Biochemist: What are the two sequences?

The target, a bacterial DUF1398 domain-containing protein: MNAEQTAAIRACVAGSLAGTLQFPQIVQQLISIGVERYHADYSRQETTYYLTSGESLVVEVPHEAQPTAMEFSASAVEQAVRQSQRGEHSYRDFVRKTQAAGCVGYFVQLTGRRVIYFGRCGESHVELFPSASN

The starting design, an 89-residue minibinder: GKVKIEGITKLFSKETEDGPIDLYYAIAYDDEDPEDEYDLIFILQKTKDGKYKVKLIKVKDFEVEKLGELIVEKKEDLKKEIEKFLNNQ

The two are predicted to dock like this:
């Protein structure tokens, strides 16, 4: 992975935290440098970016230690996603709420245009990317 | 040490109420302790008199801090002027 690809990934993380980049812009940036998917792992406090080339990069994404609920609630995950889409809470709030919904992490599938949230026992909730919204 | 920035990358342009802005990313670090680093987001907007207003945002350890803003006369001077600003904090 070259320095430009690494910088673009770090910029997406920083811009998301700063509220200066929205999800569609992040998707465009990551696709442009060859990222096909990324995995947010709440237990490790890491996000791993996977390139189509087979290369990968792990970025630390700290969050407050919070218990993950035993039961998975797709509806609570969906509510937290809608709050993110409407700018109603921070990413830290999103992680906290999804942990309270039993979520242990998620995959953003850039090629497949979806996010898959999953629970402790293989439960899942799929959020398709919004169609054609710039 | 002195704060330096490197890896200035334009991320995108966006229309706002006050006109178009350009969003940039750079790494800021201490030249005598390069592991003392943070992410720098800066927002560039051309002023009516042909100068540039630059808003600076620091991101480190998931914390966001608005560092302030400065006026830069020439785009070529961005790196130098931002570094000067950061070293006067």
């Amino acid at each position: 992975m070259n320095a430009e690809q690494t910088a673009a990934i770090r910029a997406c993380v920083a811009g998301s935290l700063a509220g200066t980049l929205q999800f569609p812009q992040i998707v465009q940036q990551l696709i442009s440098i060859g990222v096909e998917r990324y995995h947010a792992d709440y237990s490790r406090q890491e996000t791993t970016y996977y390139l189509t080339s087979g290369e990968s990069l792990v970025v630390e994404v700290p969050h407050e230690a919070q218990p993950t609920a035993m039961e998975f609630s797709a509806s609570a995950v969906e509510q937290a996603v809608r709050q993110s889409q409407r700018g109603e809470h921070s990413y830290r709030d999103f992680v906290r709420k999804t942990q309270a919904a039993g979520c242990v992490g998620y995959f953003v599938q850039l090629t497949g245009r979806r996010v898959i949230y999953f629970g402790r026992c293989g439960e899942s909730h799929v959020e398709l990317f919004p169609s054609a919204s710039n | 040490g002195k704060v330096k920035i490197e890896g200035i990358t334009k991320l995108f342009s966006k229309e706002t109420e006050d006109g178009p802005i350009d969003l940039y990313y750079a790494i800021a670090y201490d030249d005598e302790d390069p592991e003392d680093e943070y992410d720098l987001i800066f927002i560039l907007q051309k002023t009516k008199d042909g100068k540039y207003k630059v808003k600076l945002i620091k991101v480190k350890d998931f914390e966001v801090e608005k560092l302030g803003e400065l006026i830069v006369e020439k785009k070529e001077d961005l790196k130098k002027e931002i570094e000067k600003f950061l070293n006067n904090q």

Where do they meet?

Structural biologist: The site includes the target's helical Arg10, Ala11, Ala14, Leu17, Ala18, Gln25 and Gln29, and its loop residues Thr20, Leu21 and Pro62. The binder presents strands and loops to it. All structures and outcomes here come from computation, with nothing measured.

Biochemist: The first round is D39N+I41V. Both binder residues touch target Ala14; Asp39 also forms a salt bridge with Arg10, and Ile41 meets Thr20. Stronger, weaker or unchanged?

Structural biologist: Much weaker, in the prediction, with no reliable placement of the binder. Losing the charge or shortening the hydrophobic side chain could each be responsible.

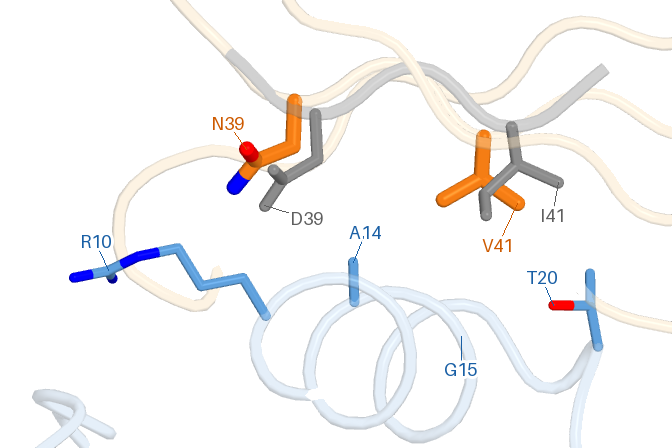
D39N+I41V near target Arg10, Ala14 and Thr20, with old side chains gray, new ones orange and target residues blue. The close-ups each come from a single predicted structure, whose polar contacts are dashed; a bond that most other predictions lack is treated as absent in the text.

Biochemist: Would V64F strengthen the grip? The binder's Val64 rests on target Leu17 and Ala18.

Structural biologist: No, the predicted grip weakens sharply, and the pose becomes uncertain. The ring may be too bulky there.

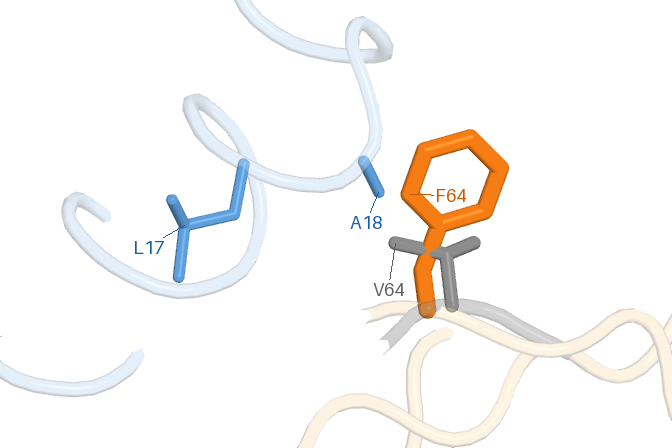
V64F beside target Leu17 and Ala18.

Biochemist: The binder's loop residue Phe62 touches target Leu17, Glu60, Val61 and Pro62. Does binding drop with F62R?

Structural biologist: Yes, predicted binding drops, and no dependable pose emerges. A long, charged side chain probably suits this largely nonpolar patch poorly.

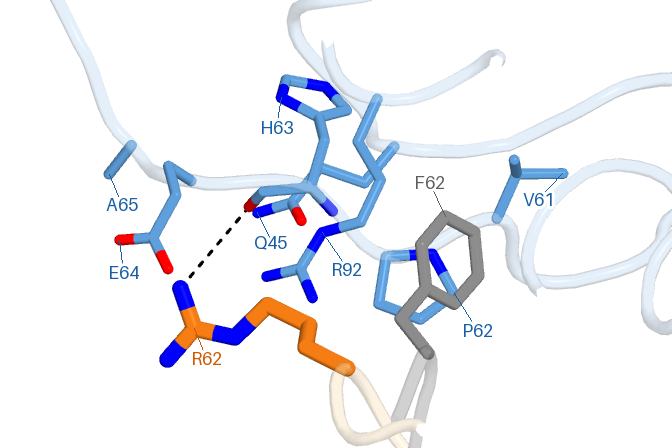
F62R near target Val61, Pro62 and Glu64.

Biochemist: How would you classify T9I+I41M? The binder's Thr9, in a loop, has no steady contact, while Ile41 meets target Ala14 and Thr20.

Structural biologist: As a stronger predicted binder, and the new incumbent. Ile9 reaches target Ala7, and Met41 lies against Ala14 and Gly15. Such small residues leave helix surface that nonpolar side chains can plausibly cover, though either replacement could account for the gain.

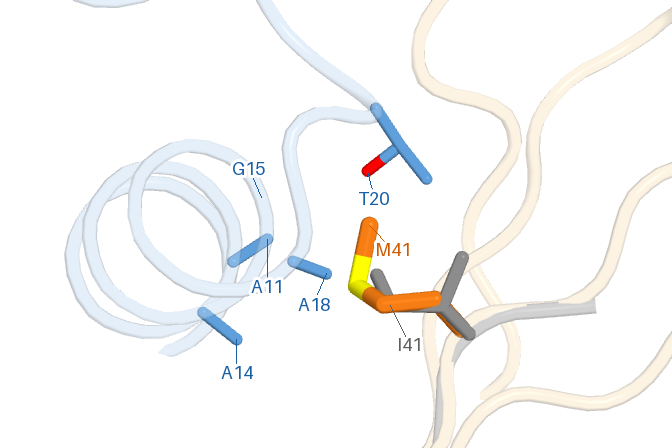
I41M near target Ala14, Gly15 and Thr20.

Biochemist: Does Y25M+I43E tighten the hold? On the binder's strands, Tyr25 lies against target Arg10 and Ala11, and Ile43 grazes Thr20.

Structural biologist: No, the modelled hold is far looser, with no trustworthy pose. Removing the ring and introducing a charge are both suspects.

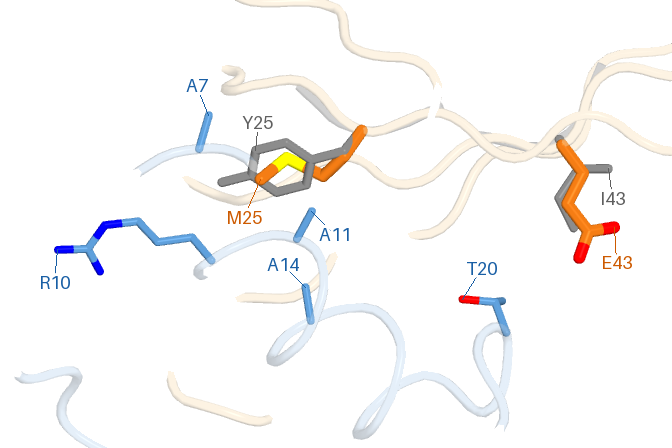
Y25M+I43E near target Arg10, Ala11 and Thr20.

Biochemist: Next is F12L+F62A. The binder's Phe12 touches target Leu21 and Gln25; Phe62 keeps its patch and now has a backbone hydrogen bond to target Arg92. Does binding fall?

Structural biologist: No, it is predicted to rise, and both replacements are kept. Leu12 retains both partners, while Ala62 touches only target Leu17 and Pro62. Neither ring seems essential, but the contacts don't explain the gain.

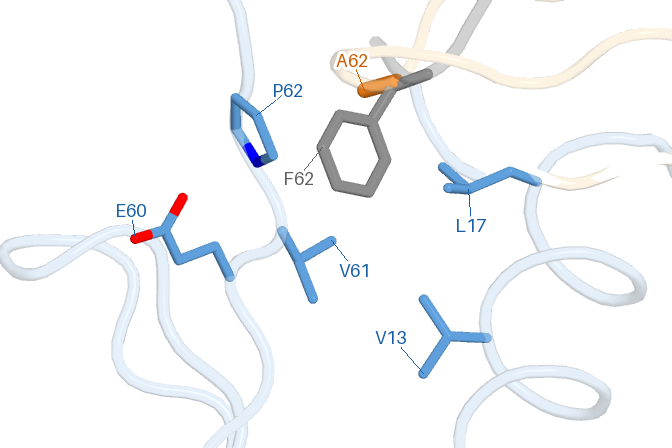
F62A near target Leu17, Glu60, Val61 and Pro62.

Biochemist: Where does L12Y+Y25V belong? The binder's Leu12 touches target Leu21 and Gln25, while Tyr25 covers Arg10, Ala11 and Ala14 and hydrogen-bonds to Arg10.

Structural biologist: Among the far weaker predicted binders, without a settled pose. Loss of Tyr25 is again a plausible cause, though Tyr12 may contribute.

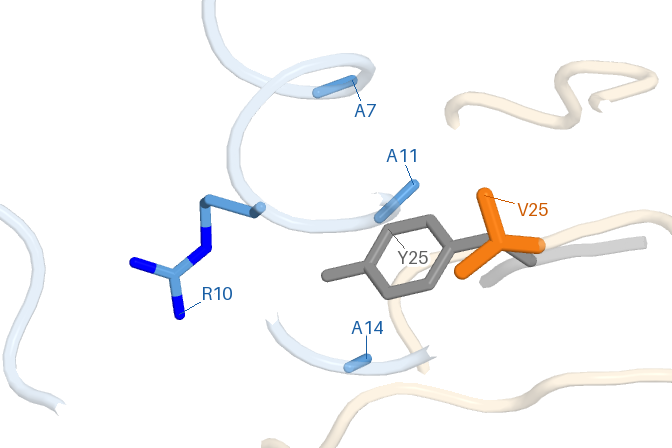
Y25V facing target Arg10, Ala11 and Ala14.

Biochemist: Would D61V+A62R improve the grip? The binder's Asp61 brushes target Pro62, and Ala62 sits against Leu17 and Pro62.

Structural biologist: No, the computed grip is much weaker and the placement uncertain. That fits the earlier arginine result, although losing Asp61 could also matter.

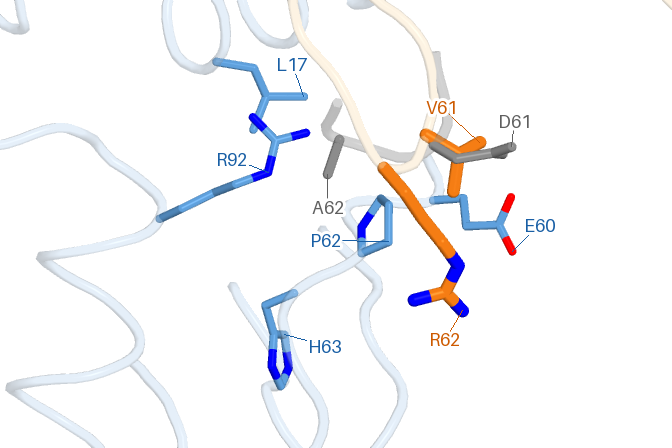
D61V+A62R near target Leu17, Glu60 and Pro62.

Biochemist: The binder's Leu23, in its second strand, contacts target Thr20 and Leu21. Does L23P lower binding?

Structural biologist: No, predicted binding goes up, making this the incumbent. Pro23 touches only target Leu21, and the nearby binder loop rearranges. Its Leu11 trades a backbone hydrogen bond to target Gln29 for packing against it. Its Leu12 stops packing against target Leu21 and Gln25, meets Gln28, and makes a backbone hydrogen bond to Gln25. Proline's compact, rigid ring may favor that arrangement.

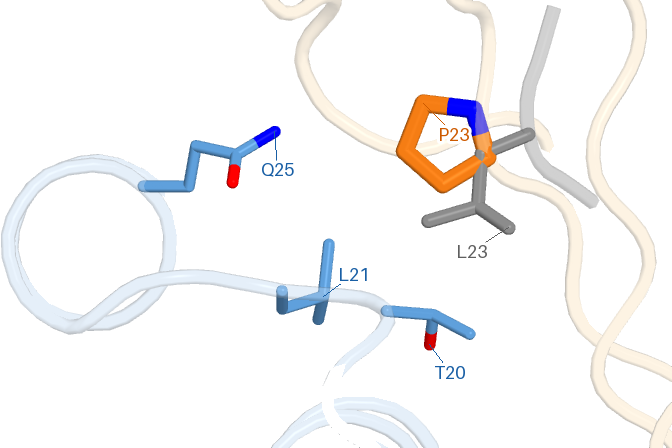
L23P near target Thr20, Leu21 and Gln25.

Biochemist: Is A62K stronger, weaker or the same? The binder's Ala62 still touches target Leu17 and Pro62.

Structural biologist: Weaker, as modelled. Lys62 keeps target Pro62 and gains a salt bridge with Glu64, but leaves Leu17. An exposed ion pair probably cannot repay that lost nonpolar contact.

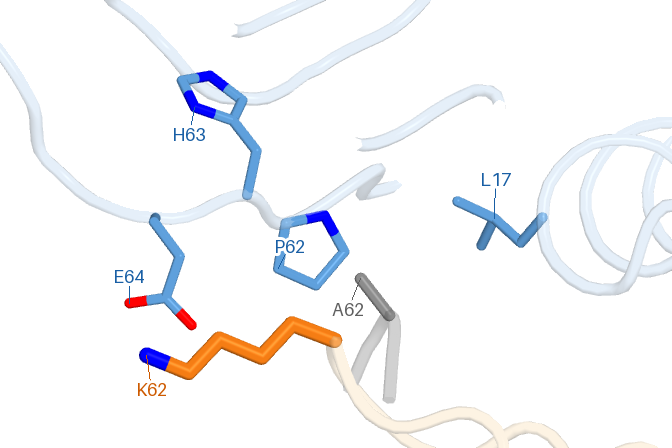
A62K near target Leu17, Pro62 and Glu64.

Biochemist: Would P23Q strengthen the hold? The binder's Pro23 rests on target Leu21.

Structural biologist: No, it is expected to weaken it. Gln23 keeps target Leu21 and hydrogen-bonds to Thr20, but binder Leu11 and Leu12 revert to their earlier contacts. The loop arrangement seems worth more than the added bond.

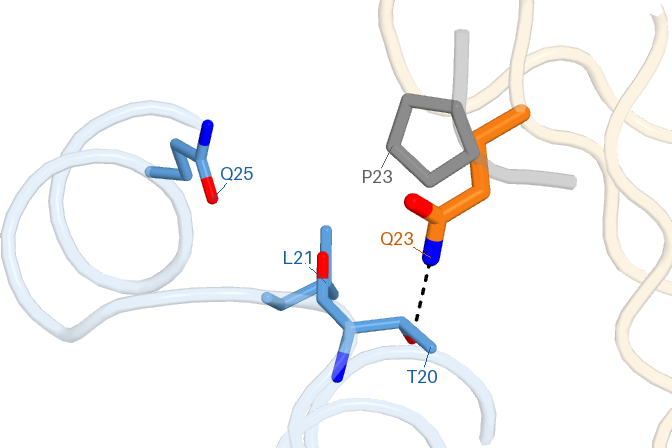
P23Q near target Thr20, Leu21 and Gln25.

Biochemist: This round is Y25V alone, where the binder's tyrosine spans target Arg10, Ala11 and Ala14. Does binding decline?

Structural biologist: Yes, steeply, in the prediction. Val25 reaches only target Ala11. Binder Lys14 picks up target Gln25, while Leu12 loses its hydrogen bond there. Valine is probably too short to cover the helix.

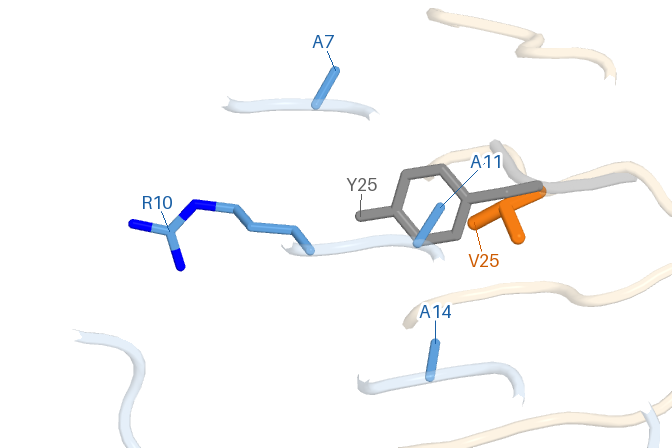
Y25V facing target Arg10, Ala11 and Ala14.

Biochemist: How does P23M rate, with methionine replacing the binder's proline against target Leu21?

Structural biologist: As a much weaker predicted binder. Met23 touches target Thr20 instead, and the binder's loop reverts again. Leucine, glutamine and methionine all trail proline, suggesting that shape matters more here than hydrophobicity.

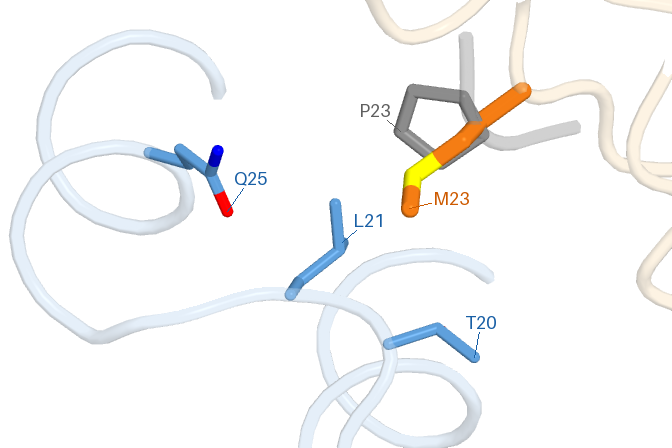
P23M near target Thr20, Leu21 and Gln25.

Biochemist: Does Y25L+E63D firm up the grip? The binder's Tyr25 covers target Arg10, Ala11 and Ala14, and Glu63 forms a salt bridge with Arg92.

Structural biologist: No, the predicted grip is far weaker. Asp63 preserves the bridge, but Leu25 touches only target Ala11. Binder Met41 and Val64 also lose target Thr20 and Leu17, respectively. The missing ring is the likelier cause.

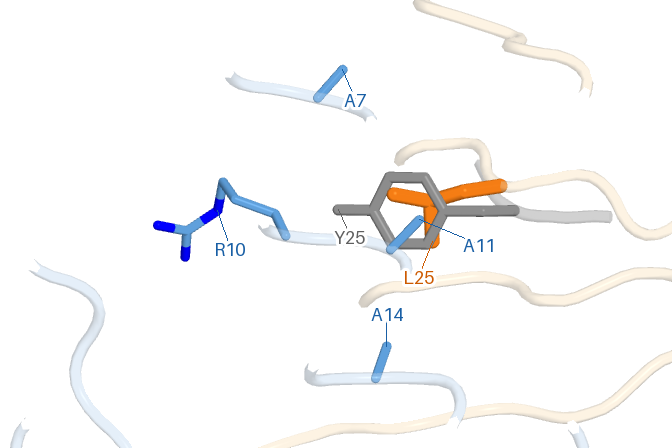
Y25L facing target Arg10, Ala11 and Ala14.

Biochemist: E63K reverses the binder's charge in that bridge to target Arg92. Does binding go down?

Structural biologist: No, predicted binding stays about level, and the incumbent stands. Lys63 has no steady partner, so the bridge apparently contributes little.

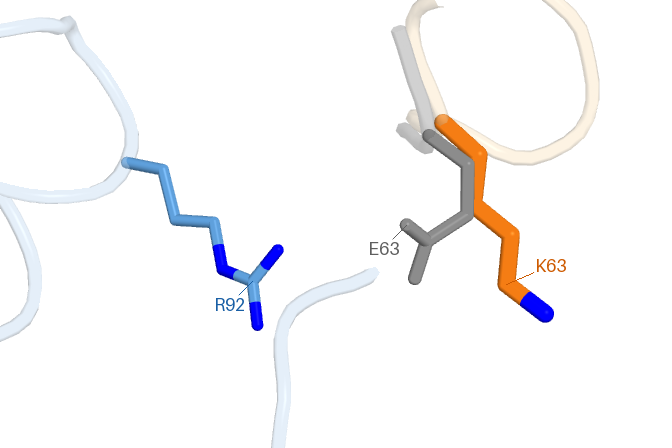
E63K near target Arg92.

Biochemist: Which category takes Y25T, with threonine replacing the binder's ring over target Arg10, Ala11 and Ala14?

Structural biologist: Far weaker, as computed, with no reliable pose. A hydroxyl on a short side chain seems no substitute for tyrosine's reach and broad face.

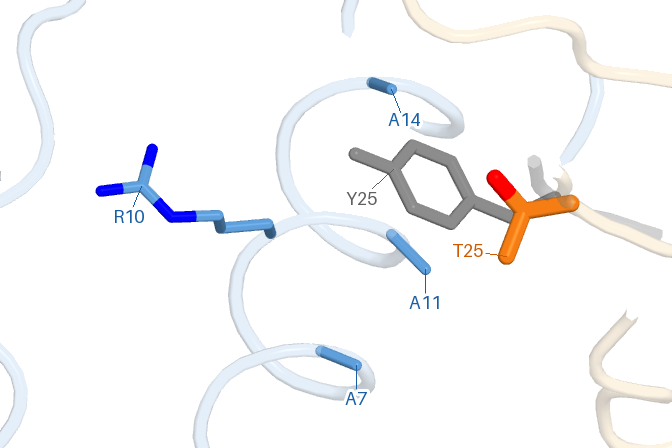
Y25T facing target Arg10, Ala11 and Ala14.

Biochemist: Would D39L+I43F strengthen binding? In the incumbent, Asp39 touches target Ala14, and Ile43 touches Thr20.

Structural biologist: No, modelled binding weakens greatly. Leu39 only skims target Ala14, while Phe43 stays on Thr20, and several neighboring contacts shift. This round alone cannot separate the two replacements.

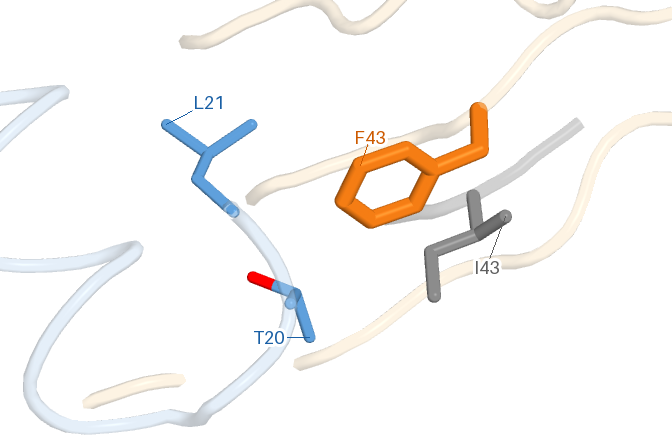
I43F beside target Thr20 and Leu21.

Biochemist: And I43F by itself, changing the binder's isoleucine against target Thr20? Does binding drop?

Structural biologist: No, it is predicted to rise, so Phe43 is kept. It still touches target Thr20. Binder Ile9 gains target Ala8, Lys14 gains Gln25, and Met41 gains Leu21. Meanwhile binder Leu11 loses target Leu21, Tyr25 loses Ala14, and Leu12 loses its hydrogen bond to Gln25. The larger ring may reseat the interface. The same shifts accompany D39L+I43F, which points to D39L as the harmful replacement there. The contacts don't show why, since Asp39 has no steady salt bridge at this stage.

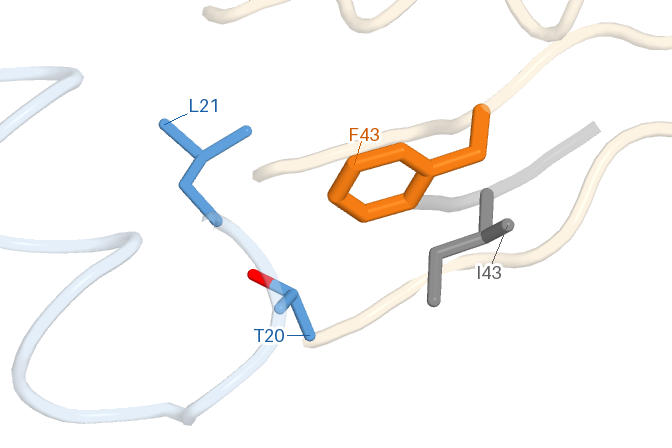
I43F beside target Thr20 and Leu21.

Biochemist: Which design is best overall?

Structural biologist: The one carrying T9I+F12L+L23P+I41M+I43F+F62A. Its predicted binding is far better than the starting design's, and its interface is modelled with confidence.

Its sequence: GKVKIEGIIKLLSKETEDGPIDPYYAIAYDDEDPEDEYDLMFFLQKTKDGKYKVKLIKVKDAEVEKLGELIVEKKEDLKKEIEKFLNNQ

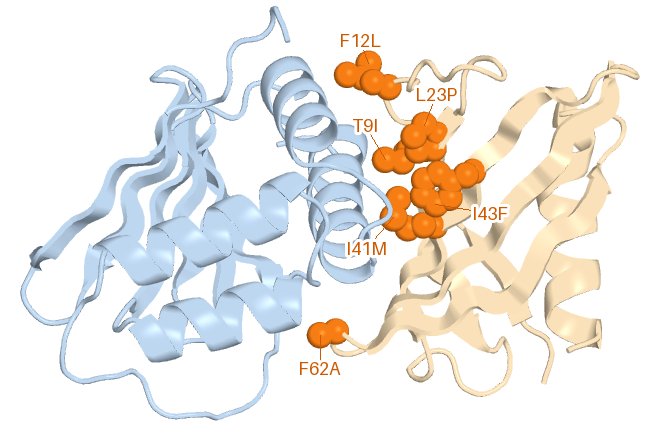
The whole final complex, with the target pale blue, the binder pale orange and side chains that differ from the start as orange spheres.

Biochemist: So what does this target want from a binder?

Structural biologist: The predictions favor mostly nonpolar coverage of its alanine-rich helix and the adjoining loop. Binder Tyr25 looks central, spreading its ring over target Ala7, Arg10 and Ala11. They also favor aspartate at binder position 39 beside target Ala14, compact proline at 23 against Leu21, an aromatic ring at 43 against Thr20, and modest valine at 64 against Ala18.

Binder Ile9 and Met41 extend the helix coverage, Leu12 meets target Gln28 and Gln29, and small Ala62 sits against Leu17 and Pro62, though these four are supported only in pairs. Binder Leu11 and Val59 add nonpolar contacts but are untested.

The predictions argue against smaller side chains at binder position 25, replacing Asp39, long flexible residues at 23, a bulky ring at 64, and long positive side chains at 62. An extra salt bridge or hydrogen bond is not expected to help if it disturbs the surrounding packing.